Biochemist: This site on human bone morphogenetic protein 15 presents greasy side chains on strands and loops, mixed with polar backbone groups. How does a minibinder suit both?

The target sequence is QADGISAEVTASSSKHSGPENNQCSLHPFQISFRQLGWDHWIIAPPFYTPNYCKGTCLRVLRDGLNSPNHAIIQNLINQLVDQSVPRPSCVPYKYVPISVLMIEANGSILYKEYEGMIAESCTCR

The starting binder is MKYTKKQAKQLLEIISLMLDDHENGPTGLKAFSKDSKEEQLQFLKSALRFAIKMQKQLEEQEAAQ

Backbone model:
């Protein structure tokens, strides 16, 4: 029946897929390089969509969130053992680069790929 | 920020290469060629707007001499 308890918890999370979206998830967000104060050296693009992760790590969603076992255990400790131990944090997991036309410090103009600029997925850690 | 004539020339040369890739397919800038045609066009428009700003600043610098 322990497997049933685990499946019941997972099924409850899946069954309630509506607007109770406090769950850790990816949120779209666009920003301009002018807002960042970088528009004097970033020639293009004028903006991009880095996104962000937000929400609580309510359930053990091991298969859905690629959370490490430590986060799964920490979440269970918070829920069942000691609430002063916090839940894991909702953070980006996979990233996508962008390519930027820019002015380098030496004055040269360069088209460069920057890793880690767009959050593509979220995890609990 | 002050720009130089060399930077303006470099930017126009890069825009020319990107325009060629946009119209004729990949010849040089592989990462740029991977973008969709729409993304490439918006990128080019932004780069051209920047180039126009550079040129206006250079003209103002020469007029102030």
């Amino acid at each position: 029946q322990a497997d049933g308890i685990s499946a019941e918890v997972t099924a409850s999370s899946s069954k309630h897929s509506g607007p109770e979206n406090n769950q850790c998830s990816l949120h779209p967000f666009q920003i301009s390089f002018r807002q960042l104060g970088w528009d004097h050296w970033i020639i293009a693009p004028p903006f991009y969509t880095p996104n962000y992760c937000k929400g609580t790590c309510l359930r053990v969603l091991r298969d859905g969130l690629n959370s490490p076992n430590h986060a799964i255990i920490q979440n269970l400790i918070n829920q069942l053992v000691d609430q002063s131990v916090p839940r894991p944090s909702c953070v980006p997991y996979k990233y996508v680069p962008i390519s930027v036309l820019m002015i380098e410090a030496n004055g040269s103009i360069l088209y460069k790929e920057y890793e880690g600029m767009i959050a593509e997925s979220c995890t609990c850690r | 920020m002050k720009y130089t004539k060399k930077q303006a020339k470099q930017l126009l040369e890069i825009i020319s290469l990107m325009l060629d890739d946009h119209e004729n397919g990949p010849t040089g800038l592989k990462a740029f060629s991977k973008d969709s045609k729409e993304e490439q066009l918006q990128f080019l428009k932004s780069a051209l707007r920047f180039a126009i700003k550079m040129q206006k600043q250079l003209e103002e610098q020469e007029a102030a001499q």

Structural biologist: It lays two helices and their connecting loop against that surface. Every structure and change in binding here is computed, not measured.

Biochemist: Is binder isoleucine 14 to asparagine a gain, a loss or neutral?

Structural biologist: Neutral, by prediction, so the start remains the working design. In the first helix, Ile14 rests on target Leu101 and Ile109. Asparagine keeps only Leu101, but a new hydrogen bond from binder Lys34 to the target's Pro97 backbone may compensate.

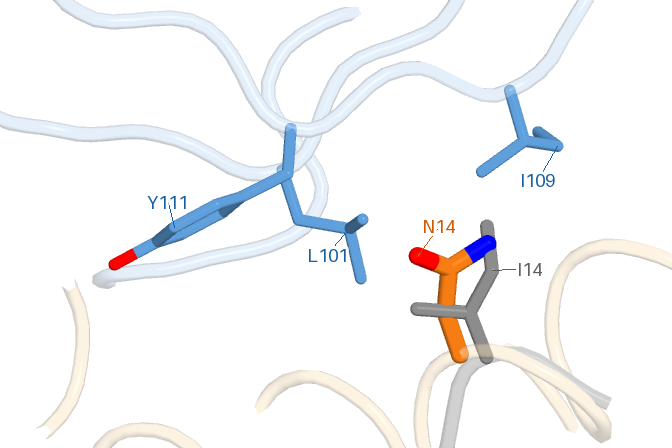
Isoleucine 14 to asparagine, with the old side chain gray, the new one orange, and target Leu101, Ile109 and Tyr111 blue. In every panel, a dashed line is a polar contact in that particular model; the text goes by what most predictions agree on, which may be fewer bonds.

Biochemist: How would binding shift with methionine 54 to isoleucine?

Structural biologist: It would probably not shift, so methionine stays. This second-helix residue only grazes target Ile103 and Ile109, and isoleucine, also hydrophobic, still grazes Ile109.

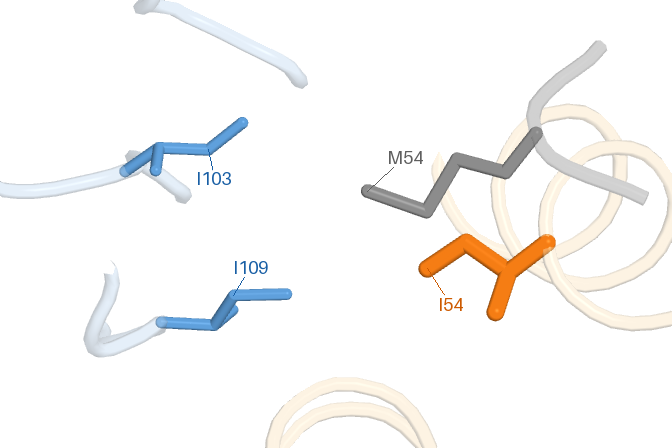
Methionine 54 to isoleucine, beside target Ile103 and Ile109.

Biochemist: Would I regret ordering leucine 11 to tryptophan with methionine 54 to tryptophan?

Structural biologist: Probably; predicted binding gets far worse. Binder Leu11 nestles against target Ile43 and Leu101, and two bulky rings may not fit. The variant cannot be placed reliably, however, and neither replacement can be blamed alone.

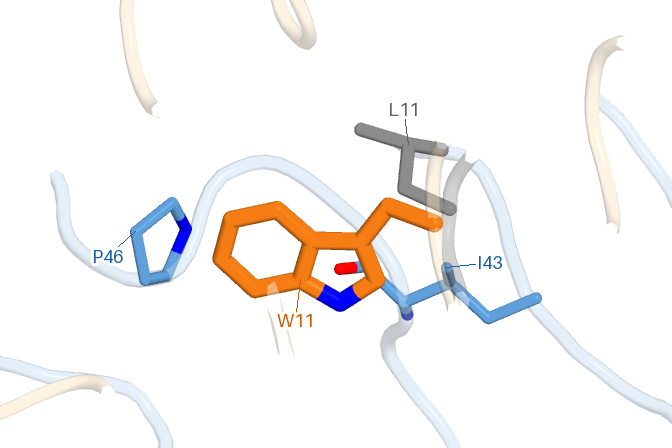
Leucine 11 to tryptophan near target Ile43 and Pro46, with the old binder overlaid on the new pose.

Biochemist: Does alanine 31 to tyrosine improve binding, or is it a liability?

Structural biologist: It improves predicted binding and joins the working design. From the connecting loop, alanine only brushes target Ser99 and Tyr111. Tyrosine lies against Tyr111, plausibly a better aromatic pairing, although binder Phe32 loses its contacts there.

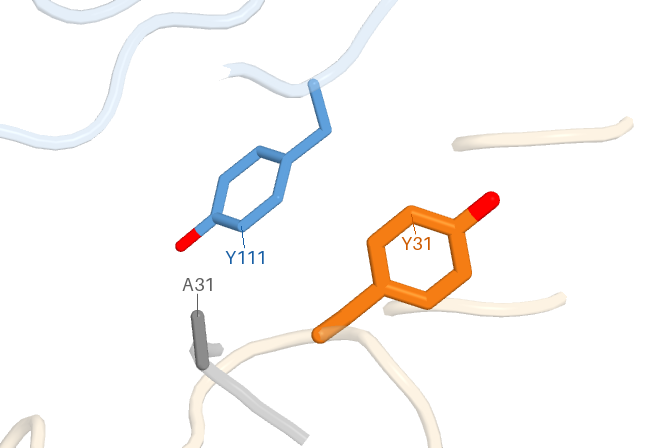
Alanine 31 to tyrosine near target Tyr111, with the old binder overlaid on the new pose.

Biochemist: Is serine 46 to alanine bad news?

Structural biologist: Neither good nor bad in the prediction, so it isn't adopted here. Either small side chain on the second helix meets target Pro46, suggesting the hydroxyl is dispensable.

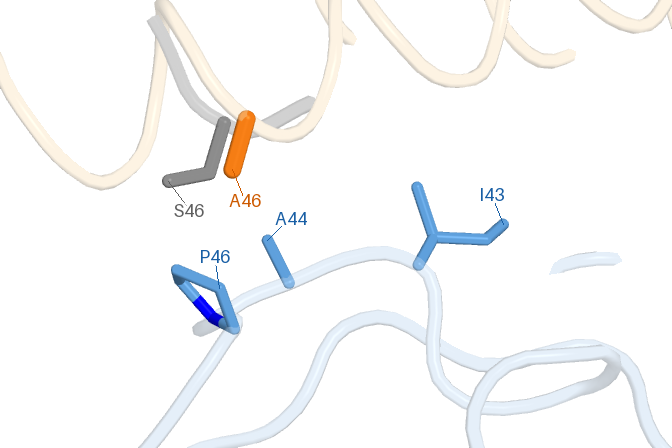
Serine 46 to alanine, beside target Ile43, Ala44 and Pro46.

Biochemist: How would you label phenylalanine 50 to asparagine?

Structural biologist: A predicted loss. This second-helix ring spans target His40, Ile43 and Ile103. Asparagine keeps only Ile43, adding a hydrogen bond to its backbone, while binder Met1 and Tyr3 lose their contacts. That bond apparently cannot repay the lost packing.

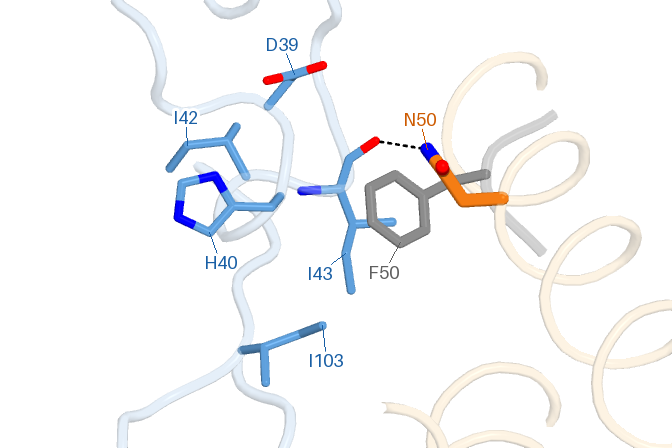
Phenylalanine 50 to asparagine, among target Asp39, His40, Ile42, Ile43 and Ile103.

Biochemist: What happens to binding with lysine 30 to tyrosine?

Structural biologist: Little change is expected, so lysine stays. It skims target Tyr111 from the loop. Tyrosine makes fuller contact, but binder Tyr31 loses its own, so one ring seems merely to substitute for another.

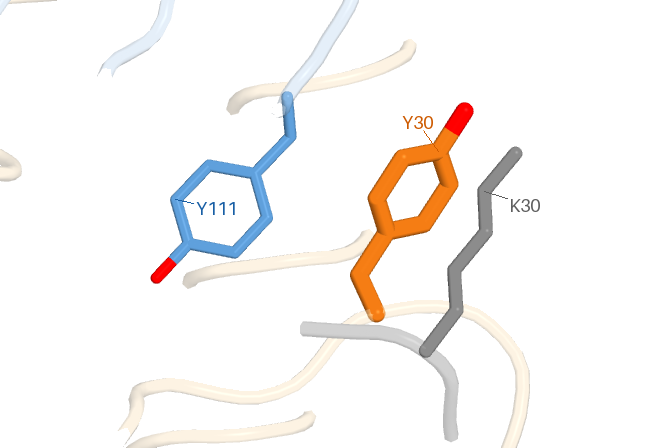
Lysine 30 to tyrosine, beside target Tyr111.

Biochemist: Would I regret combining serine 46 to alanine with alanine 64 to lysine?

Structural biologist: No, predicted binding improves, and both enter the working design. Binder Ala46 meets target Pro46 as serine does, while position 64, at the second helix's end, has no lasting target contact either way. Ala46 alone is neutral, so lysine or the combination may matter, but the contacts don't explain how.

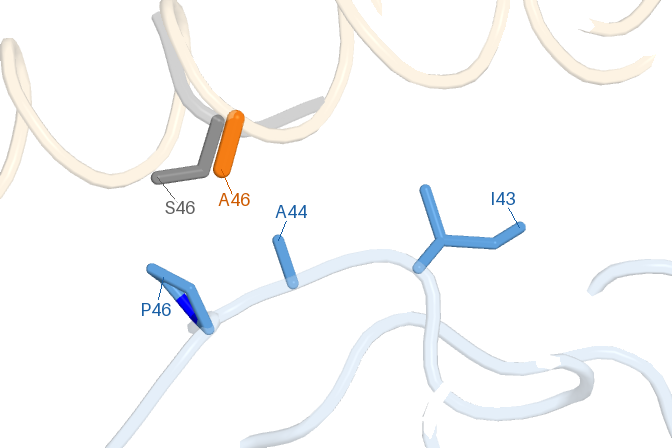
Serine 46 to alanine in the paired variant, beside target Ile43, Ala44 and Pro46.

Biochemist: Is tyrosine 3 to leucine with phenylalanine 50 to isoleucine an improvement or a liability?

Structural biologist: A large predicted liability. In the working design, both rings touch target Ile103, and Tyr3 hydrogen-bonds to the target's His40 backbone. Aliphatic replacements may lack the reach, but there is no dependable pose, and their effects can't be separated.

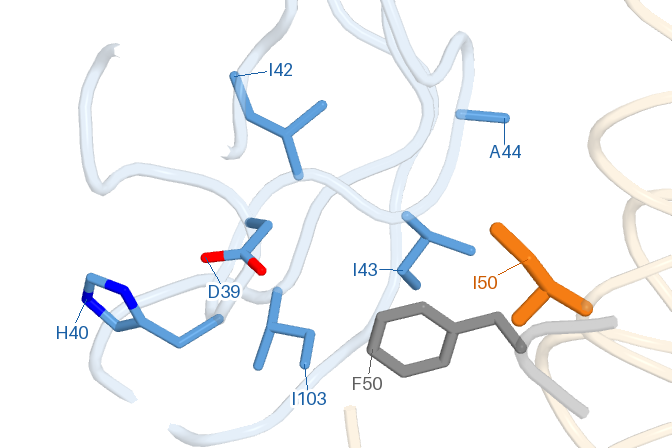
Phenylalanine 50 to isoleucine, among target residues including His40, Ile43 and Ile103.

Biochemist: Is glutamine 10 to tryptophan with aspartate 35 to phenylalanine bad news?

Structural biologist: Yes, very bad news for predicted binding. Binder Gln10 lies against target Ile109 and hydrogen-bonds to its backbone, while Asp35 in the binder's loop grazes target Tyr111. Added bulk might disrupt the fit, but the variant's placement is too uncertain to say.

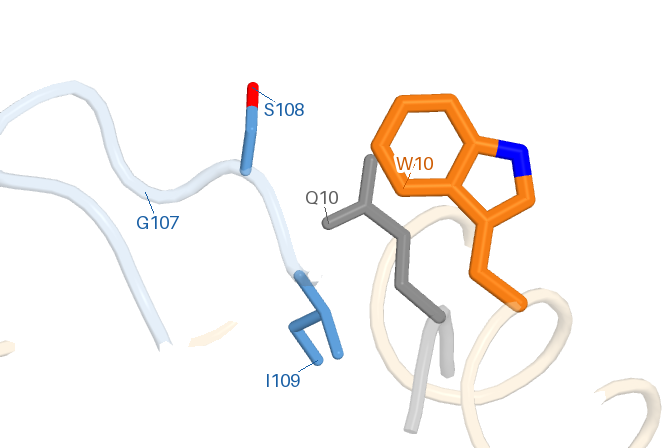
Glutamine 10 to tryptophan, beside target Gly107, Ser108 and Ile109.

Biochemist: Gain, loss or neutral for glycine 28 to lysine?

Structural biologist: Neutral as modelled, so glycine stays. Neither residue holds a target contact from this loop position.

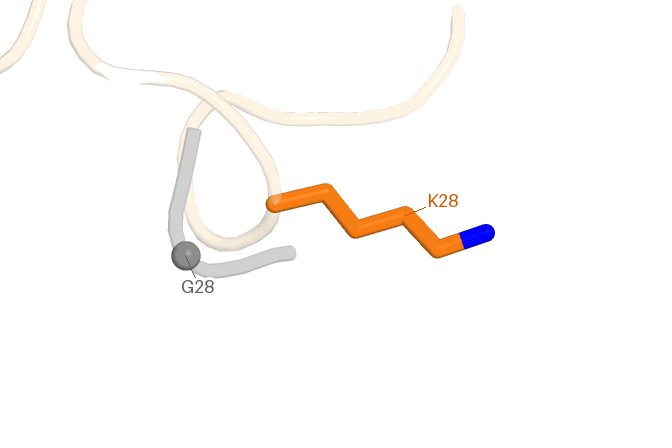
Glycine 28 to lysine, with the old binder overlaid on the new pose and no target residue close enough to draw.

Biochemist: How would binding respond to returning tyrosine 31 to alanine?

Structural biologist: It is expected to weaken. Alanine still touches target Tyr111, but the ring is gone, along with the hydrogen bond that Tyr31's backbone makes to that residue in the working design. Tyrosine plausibly helps seat the loop.

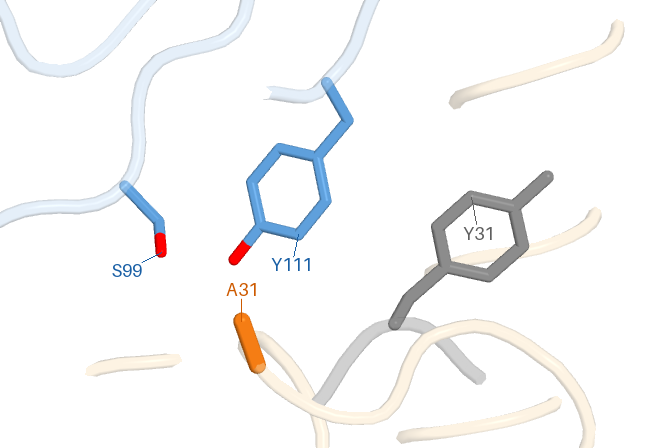
Tyrosine 31 to alanine near target Ser99 and Tyr111, with the old binder overlaid on the new pose.

Biochemist: Is alanine 47 to isoleucine with lysine 53 to histidine an order I'd regret?

Structural biologist: Probably; computed binding is far worse. Binder Ala47 lightly touches target Ile43, Ala44 and Leu101, and Lys53 brushes target Asp39. Isoleucine presses on Leu101, histidine finds no steady partner, and the binder shifts, losing contacts from its Met1, Tyr3 and Leu11. Crowding or lost charge attraction could be responsible.

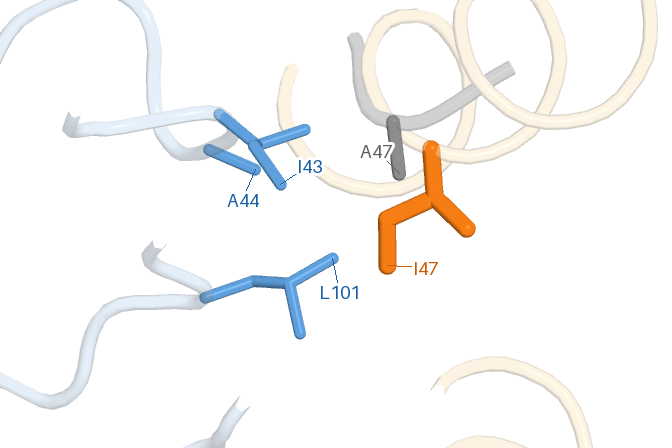
Alanine 47 to isoleucine, beside target Ile43, Ala44 and Leu101.

Biochemist: Does methionine 1 to serine help or hurt?

Structural biologist: It hurts predicted binding greatly. The binder's terminal methionine leans on target His40, whereas serine makes no lasting contact, presumably being too short and polar to cover the ring.

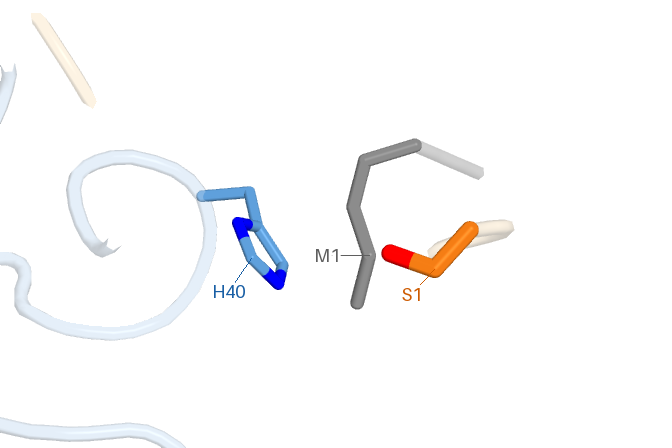
Methionine 1 to serine, beside target His40.

Biochemist: Is leucine 44 to isoleucine bad news?

Structural biologist: No, predicted binding is about the same, and leucine stays. Neither isomer engages the target from this second-helix position.

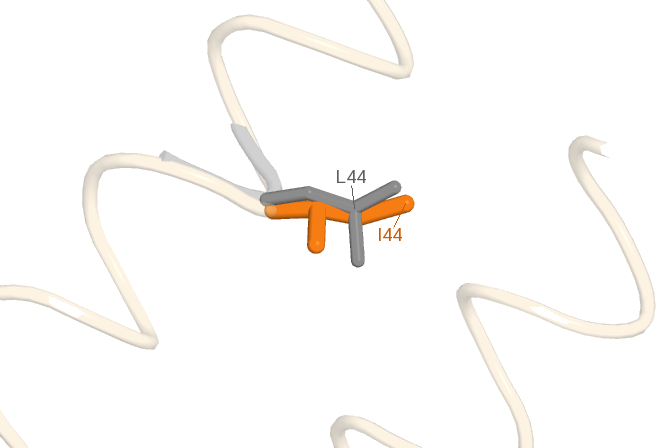
Leucine 44 to isoleucine, with no target residue close enough to draw.

Biochemist: Which label fits lysine 30 to methionine?

Structural biologist: Neutral, by prediction, so lysine stays. Neither side chain steadily touches the target here, and the charge seems unimportant.

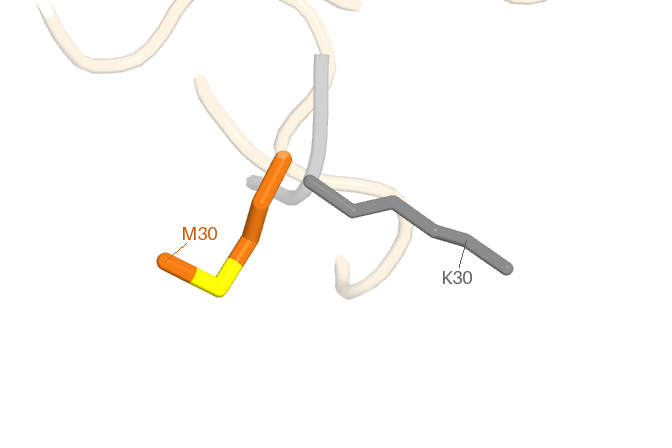
Lysine 30 to methionine, with no target residue close enough to draw.

Biochemist: How would binding shift with glutamine 42 to isoleucine?

Structural biologist: It is predicted to strengthen, and the working design takes it. Glutamine has no stable target partner, whereas isoleucine reaches from the second helix onto target Pro46 and Phe47. Its branched hydrocarbon probably shields those nonpolar rings from water.

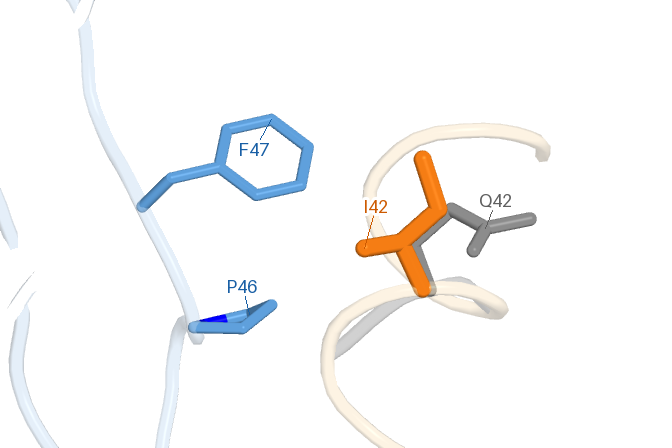
Glutamine 42 to isoleucine, beside target Pro46 and Phe47.

Biochemist: Which design is best overall?

Structural biologist: The one carrying Tyr31, Ile42, Ala46 and Lys64. Its predicted binding is far better than the start's, with moderate confidence in the modelled interface.

Its sequence is MKYTKKQAKQLLEIISLMLDDHENGPTGLKYFSKDSKEEQLIFLKAALRFAIKMQKQLEEQEAKQ

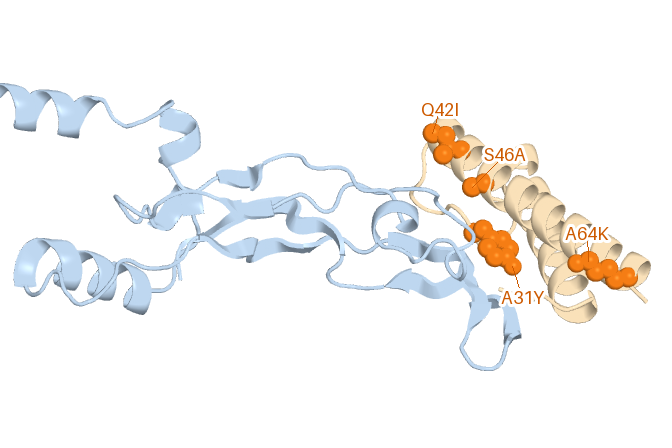
The whole final complex, with the target pale blue, the binder pale orange, and side chains that differ from the start as orange spheres.

Biochemist: So what does this target want from a binder?

Structural biologist: The predictions favor broad, closely fitted hydrophobic coverage. Single replacements support methionine at binder position 1 against target His40, tyrosine at 31 against Tyr111, isoleucine at 42 against Pro46 and Phe47, and phenylalanine at 50 across His40, Ile43 and Ile103.

Binder Phe43 and Met18, though never varied, also cover target Leu101 and Tyr111. Binder Tyr3 and Leu11 meet target Ile103 and Ile43 respectively, and binder Gln7 hydrogen-bonds to the target's Gly107 backbone. A small residue suits binder position 46, with alanine favored alongside Lys64, while positions 14, 28, 30, 44 and 54 tolerate the single replacements tried.

The predictions argue against short polar residues at binder positions 1 and 50, and against removing the ring at 31. More tentatively, since the evidence comes from pairs, they favor keeping Tyr3 and avoiding extra bulk at 10, 11 and 47, where the binder already lies close to the target.